Editing a nanobody against Pneumocystis BolA

The target, BolA protein from Pneumocystis: MTARITAKKIEQALKERLDAVEAIIQDVSNGCGTSFRCKIVSERFANLNILARHRLVNNALKNEIDSLHAFSQEDYTPEEWNKLKENNVPK

The starting nanobody, numbered sequentially along its chain: DVQLVESGGGLVQAGGSLRLSCAASGFTVIDYLMYWGRQAPGKGREWVSGISSYTGNTAYASSVKGRFTISRDNAKNTLYLQMNNLKPEDTALYYCARVDASIGQPRPYAYWGQGTQVTVSS

Backbone model:
């Protein structure tokens, strides 16, 4: 199966397979589906170092990313993600 | 206007339960990552629980896992936090938040409610 990989397909996979509470995905190949940048928030990353987190994601997305030119990821726990927020929020 | 109004707080003895509500207006709750957070006196904000847009994936801080349950009622556009087996250390102002994030932003933003006080006596 060689259908074009979309940002939405990657988002769905992360939410289904890694229980991600947030998955923000950008196709950085002008819509060609060959290169993606993402930010992933999952409690599954707790107590894992960066390499272990990348491995967990790569294993979960094996079928989607084996054919990609590039896959860049920032992997956060929900607690880490919350600490990145600014308190200056428009109302 | 984006507005979040928390309710359901109160005084409860240790071991008791409370259900918090967060009524949202100006947006549709299912479209966003939603959080519950809390702030005890003299401490910073602590993330408590979150629920993902659409899919409803949940996550919990380790201090509350197994005791608290986040949920939403999309027909009422309302977020809930069921808190069971409450402990004195759960005493805090509880607030809900809508999280805004994009790939290009280094940090996400949040819209916060005013909060509802939960006080757990020993």
């Amino acid at each position: 199966m060689t259908a074009r990989i979309t940002a939405k397909k990657i988002e769905q996979a992360l939410k289904e397979r890694l229980d991600a509470v947030e998955a923000i995905i950008q196709d950085v190949s002008n819509g060609c589906g060959t290169s993606f940048r993402c930010k992933i928030v999952s409690e599954r990353f707790a107590n894992l170092n960066i390499l272990a987190r990348h491995r967990l994601v790569n294993n979960a997305l094996k079928n989607e990313i084996d054919s990609l030119h590039a896959f860049s990821q920032e992997d956060y726990t929900p607690e880490e993600w919350n600490k990145l927020k600014e308190n200056n929020v428009p109302k | 206007d984006v507005q979040l109004v928390e309710s359901g707080g109160g005084l409860v003895q240790a071991g008791g339960s409370l259900r918090l509500s967060c009524a949202a207006s100006g947006f549709t709750v299912i479209d966003y990552l939603m959080y519950w957070g809390r702030q005890a006196p003299g401490k910073g904000r602590e993330w408590v629980s979150g629920i993902s847009s659409y899919t409803g994936n949940t996550a919990y801080a380790s201090s509350v896992k197994g005791r608290f349950t986040i949920s939403r009622d999309n027909a009422k556009n309302t977020l809930y936090l069921q808190m069971n087996n409450l402990k004195p250390e759960d005493t805090a102002l509880y607030y809900c938040a809508r999280v805004d994030a994009s790939i290009g932003q280094p940090r996400p933003y949040a819209y916060w409610g005013q909060g509802t006080q939960v006080t757990v006596s020993s």

All structures and binding outcomes here are computed predictions, not measurements.

Variant 1. Might the nanobody with L33->F, S52->I and I103->S be expected to bind more poorly? Result: Yes, far more poorly than the starting design, our first reference. There, binder L33 and S52 rest against target V21, while I103, in the CDR3 loop, lies across target I24, Q26, R37, C38 and K39. Serine would offer much less packing surface, but the variant has no reliable bound structure and no single edit can be blamed.

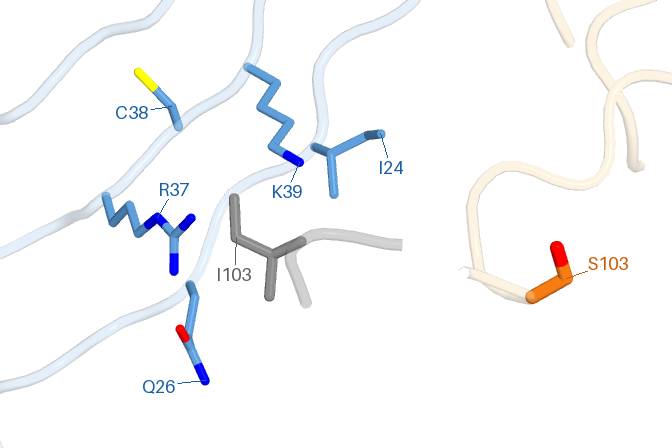
I103->S overlaid on the reference pose, with the old side chain gray, the new one orange, and target I24, Q26, R37, C38 and K39 blue. The close-ups each come from a single predicted structure, whose polar contacts are dashed; only those that persist from model to model count as bonds in the text.

Variant 2. Are T58->H, A101->W and P106->W a help, a hindrance, or neither? Result: A large predicted hindrance. In the reference, binder A101 sits against target W81, while T58 and P106 only graze the target. Two tryptophans may crowd CDR3, though the variant's placement is too uncertain to tell.

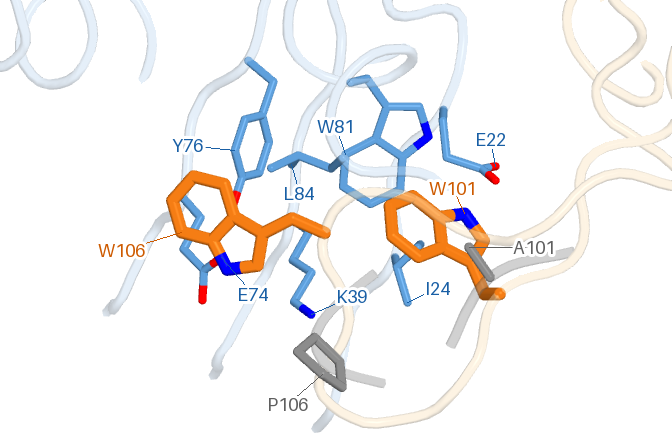
P106->W and A101->W on the reference pose, near target K39, W81 and L84.

Variant 3. Do N57->F, A59->S and Y111->F favor binding or disfavor it? Result: They strongly disfavor predicted binding. Binder N57 hydrogen-bonds to the target backbone at K15 and A20, which a phenylalanine side chain cannot do. That is a plausible cost, but A59 and Y111 also touch the target, and the new contacts are unresolved.

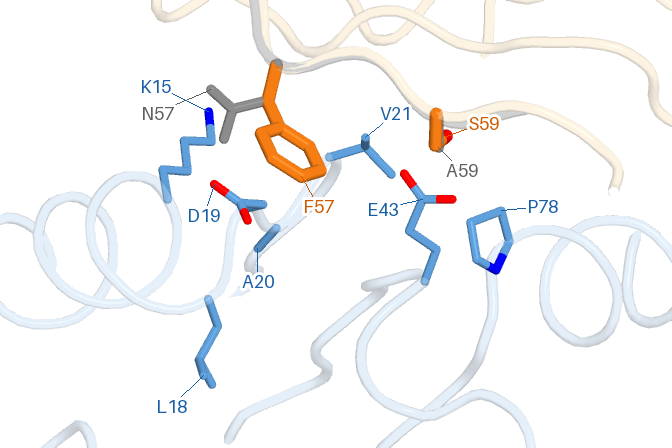
N57->F and A59->S on the reference pose, with target K15, A20, E43 and P78.

Variant 4. How do S53->Y, I103->D and Y111->W affect affinity? Result: Predicted affinity falls sharply. No dependable complex emerges. Binder S53's hydrogen bond to target K15 may be lost, and aspartate would put a charge where I103 meets the nonpolar target I24.

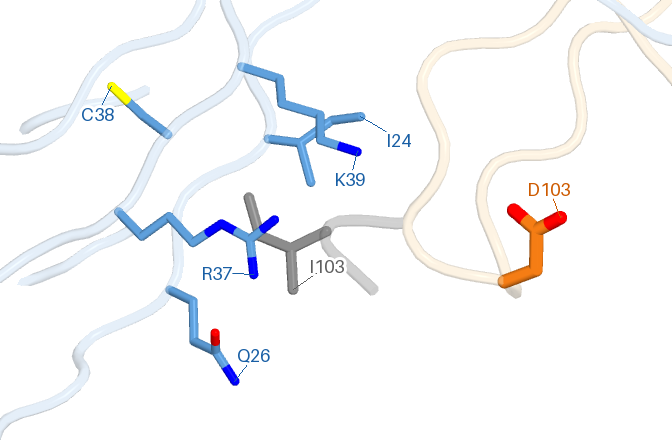
I103->D on the reference pose, among target I24, Q26, R37 and K39.

Variant 5. What's the binding outcome of S52->F? Result: A large predicted reduction. The binder's small serine, in CDR2, lies against target V21. A phenyl ring might seem a good partner for valine, yet the nanobody no longer docks convincingly, suggesting there is too little room.

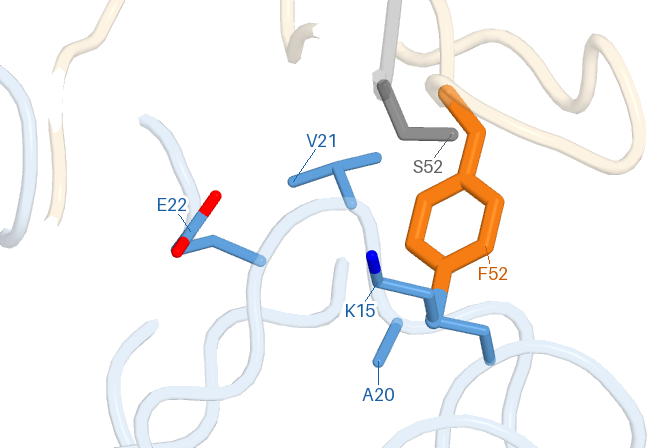
S52->F beside target K15, A20, V21 and E22.

Variant 6. Is binding diminished in the I103->Y variant? Result: Yes, predicted binding is diminished, though less drastically than in the preceding variants. The tyrosine's contacts are uncertain. Isoleucine's compact, branched shape probably fits the target strands around I24 and C38 better than a long ring with a polar tip.

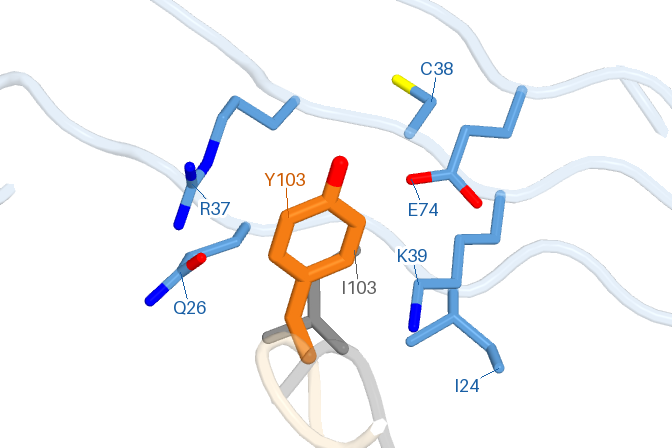
I103->Y with target I24, Q26, R37, C38 and K39.

Variant 7. Might A101->H, S102->I and P106->D be expected to weaken binding? Result: Yes, much poorer binding is expected. Binder S102 and P106 only brush target K39 in the reference, and an aspartate near that lysine does not rescue the set. Histidine may be too big beside target W81, but there is no trustworthy pose to check.

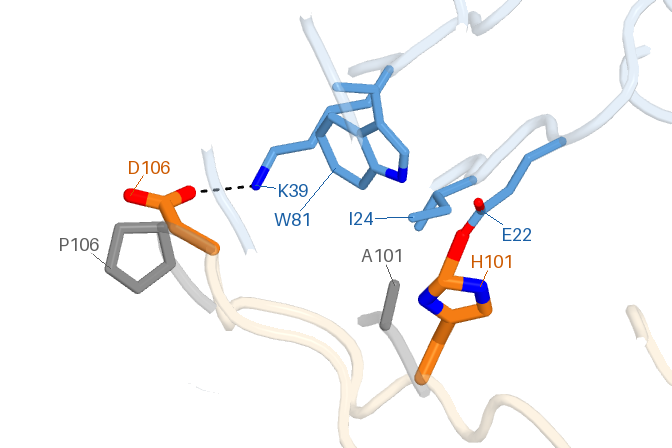
A101->H and P106->D near target E22, I24, K39 and W81.

Variant 8. What's the verdict on A101->E: help, hindrance, or neither? Result: A major hindrance to modelled binding. Alanine's contact with target W81 gives way to an unsettled complex. Glutamate, like the tryptophan and histidine tried here, is much larger than alanine, so space may be the constraint, with charge a possible extra cost.

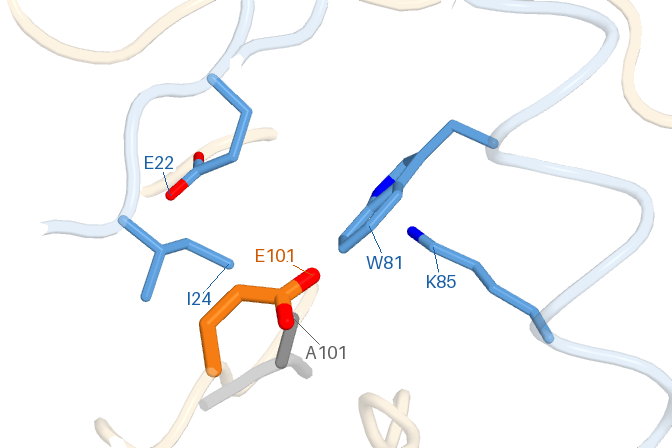
A101->E near target E22, I24, W81 and K85.

Variant 9. Does Y109->P favor binding or disfavor it? Result: It heavily disfavors computed binding. Binder Y109 only skims target K85, E86 and N88, so its contacts hardly explain why the variant lacks a clear docking position. Proline restricts the backbone and may distort CDR3.

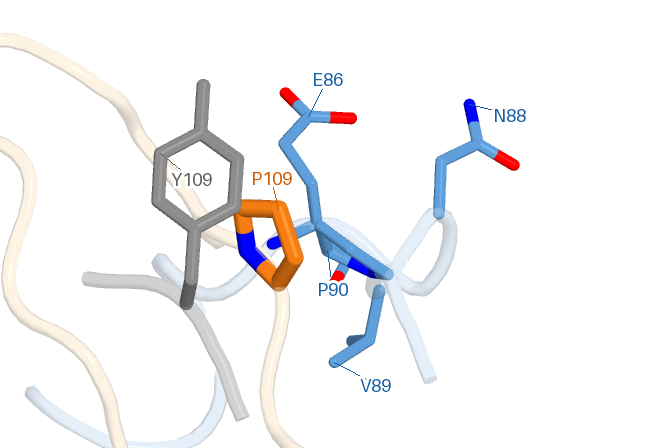
Y109->P on the reference pose, with target E86, N88, V89 and P90.

Variant 10. What do V29->I, Y54->G and R107->Y do to affinity? Result: Predicted affinity increases, and this variant becomes the reference. Binder position 107 gives up a salt bridge to target E86, keeps its contact with L84 and adds one with N88. Positions 29 and 54 make no lasting contact before or after. Elsewhere, binder Y35 and S53 gain hydrogen bonds to target P78 and K15 respectively, while T55 and A59 lose some packing. A ring may suit the end of this target helix, though the edits are not tested separately.

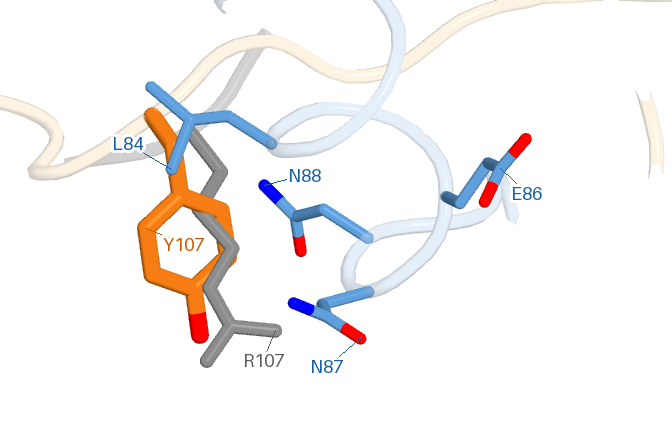
R107->Y beside target L84, E86, N87 and N88.

Variant 11. What's the binding outcome of Y111->A? Result: A steep predicted reduction. Tyrosine leans on target P90, a contact alanine loses. Binder L33 also lets go of target V21, A101 of target W81, and Y35 of its hydrogen bond to target P78. The ring may therefore help seat the wider interface.

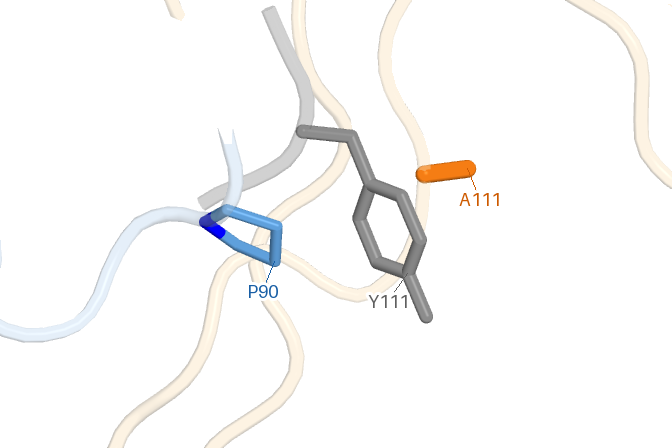
Y111->A next to target P90.

Variant 12. Is binding diminished in the A110->L variant? Result: No, it is predicted to be enhanced, and L110 joins the reference. Alanine sits against target K85, whereas leucine merely grazes target N82. Binder Y107 picks up contact with K85 as Y35 and P108 lose it. This reshuffling does not clearly explain the gain.

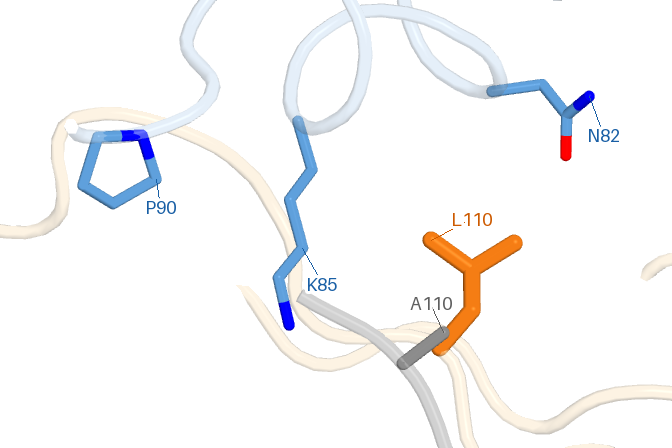
A110->L near target N82, K85 and P90.

Variant 13. Might the variant with S53->T, T58->V and I103->V bind more poorly? Result: Yes, far poorer binding is expected. Binder T53 keeps one of two hydrogen bonds to target K15, and position 58 stays peripheral. V103 touches target I24, I25 and Q26 but loses R37, C38 and K39, including the backbone hydrogen bond to K39. Valine may be too short to bridge both strands, though the other edits could contribute.

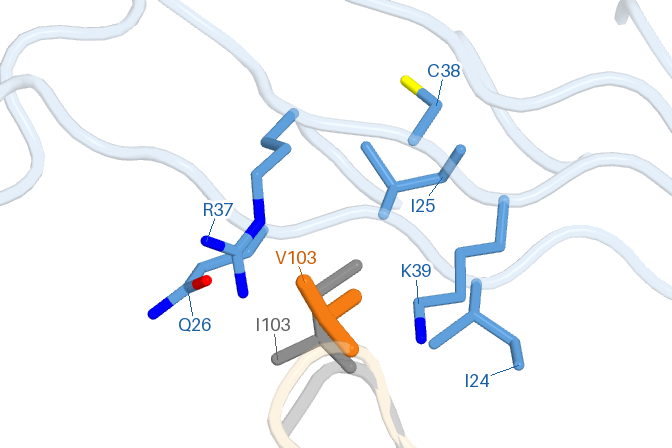
I103->V among target I24, I25, Q26, R37, C38 and K39.

Variant 14. Are L33->R, T58->Y and S102->V a help, a hindrance, or neither? Result: A severe predicted hindrance. Binder L33 nestles against target V21 and E22. Arginine could in principle pair with that glutamate, but no credible complex forms in the prediction. Losing leucine's nonpolar fit is one possible cause.

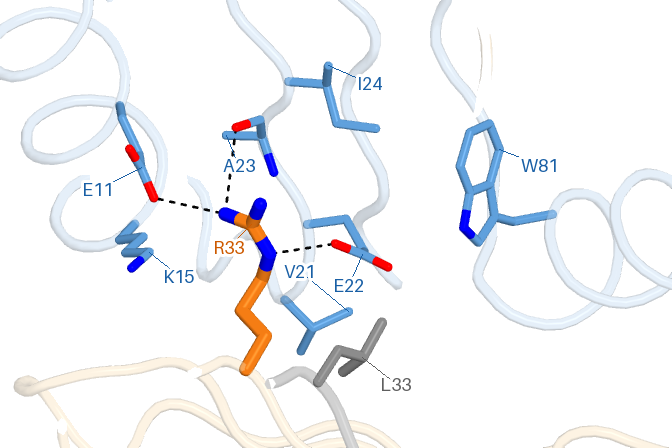
L33->R near target K15, V21, E22 and W81.

Variant 15. Do Y35->M, I103->E and Y107->W favor binding or disfavor it? Result: They greatly disfavor predicted binding. All three replace interface residues, and the new arrangement is unclear. Methionine lacks the hydroxyl that bonds to target P78's backbone, and glutamate may replace isoleucine's packing poorly, even with the positive target R37 and K39 nearby.

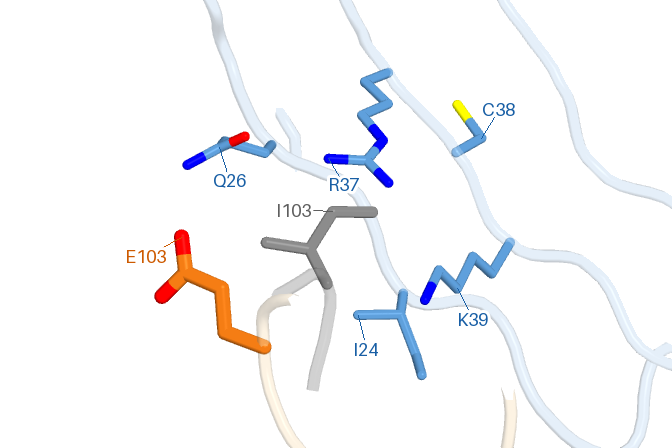
I103->E on the reference pose, with target I24, Q26, R37 and K39.

Variant 16. How do P106->L, Y107->I and L110->Y affect affinity? Result: Computed affinity drops a long way. Binder positions 106 and 107 keep their partners, and Y110 and Y60 gain hydrogen bonds to target N82 and E43 respectively. However, the bonds from binder Y35 to target P78 and from I103's backbone to target K39 disappear. The new bonds may come at the price of a displaced CDR3.

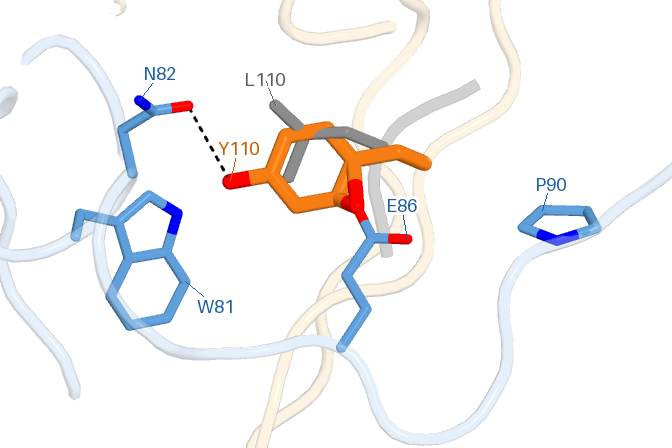
L110->Y near target W81, N82, E86 and P90.

Variant 17. What's the binding outcome of Y35->F, G54->Y and G104->D? Result: A predicted improvement, and all three edits enter the reference. Binder F35 gives up the hydrogen bond to target P78 but packs against W81 as well as N82. The restored Y54 makes no stable contact, and D104 just reaches target Q26. At target K15, binder T55 regains contact while S53 loses its backbone bond. Aromatic packing may drive the gain, but no variant isolates it.

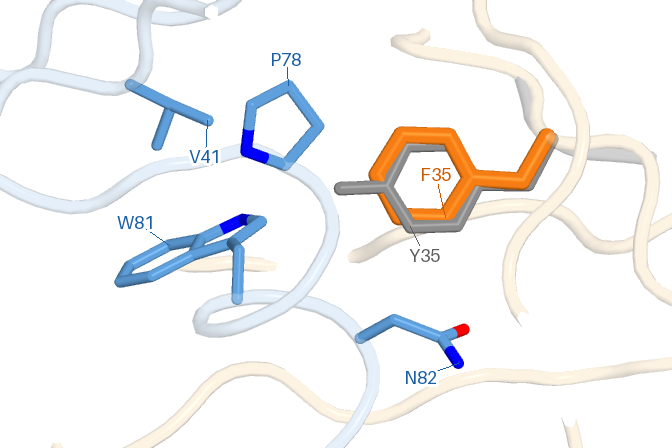
Y35->F with target V41, P78, W81 and N82.

Variant 18. Is binding diminished with L33->N, Q105->G and Y107->M? Result: Yes, predicted binding is greatly diminished. In the reference, binder L33 covers target V21 and E22, Q105's backbone bonds to target K39, and Y107 spans target L84, K85 and V89. The variant cannot be placed with confidence, perhaps because packing is reduced and glycine loosens the loop.

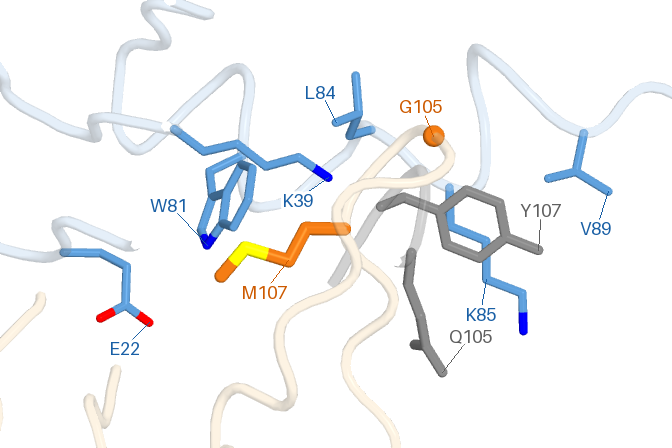
Y107->M and Q105->G on the reference pose, near target K39, L84, K85 and V89.

The best design overall is variant 17, predicted to bind far better than the start. Its net edits are V29->I, Y35->F, G104->D, R107->Y and A110->L.

Its sequence: DVQLVESGGGLVQAGGSLRLSCAASGFTIIDYLMFWGRQAPGKGREWVSGISSYTGNTAYASSVKGRFTISRDNAKNTLYLQMNNLKPEDTALYYCARVDASIDQPYPYLYWGQGTQVTVSS

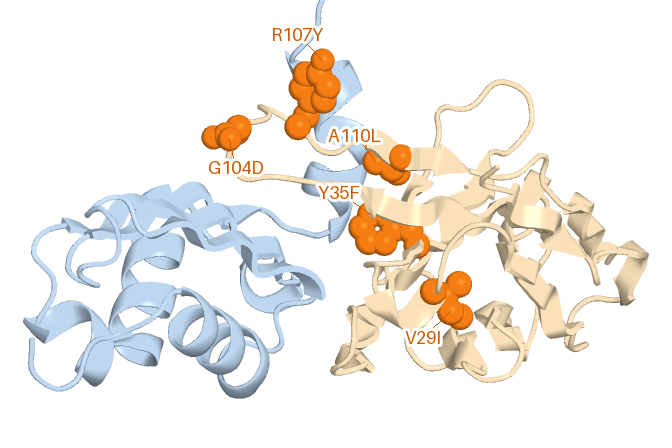
The final complex, with the target pale blue, the binder pale orange, and side chains that differ from the start as orange spheres.

So what does BolA want from a binder? The predictions favor one that grips both its strands and the helix around target W81. On the strands, they favor isoleucine at binder 103, reaching from target I24 to K39, with the backbones of binder S102, I103 and Q105 bonding to K39. The best design also keeps the nonpolar binder L33 against target V21, N57 bonded to the target backbone, and K65 paired with target E43.

Along the helix, the favored design uses rings: binder F35, W47, Y107, P108 and Y109, joined by a salt bridge from binder R45 to target E86. Leucine is preferred to alanine at binder 110, and tyrosine to alanine at 111, although neither is a main contact in the final complex.

The predictions also favor keeping binder 52 and 101 small, where they face target V21 and W81. The clearest things to avoid are bulk at those two positions, tyrosine at 103 and proline at 109. Shorter or acidic residues at 103 look unpromising too, though they appear only alongside other edits.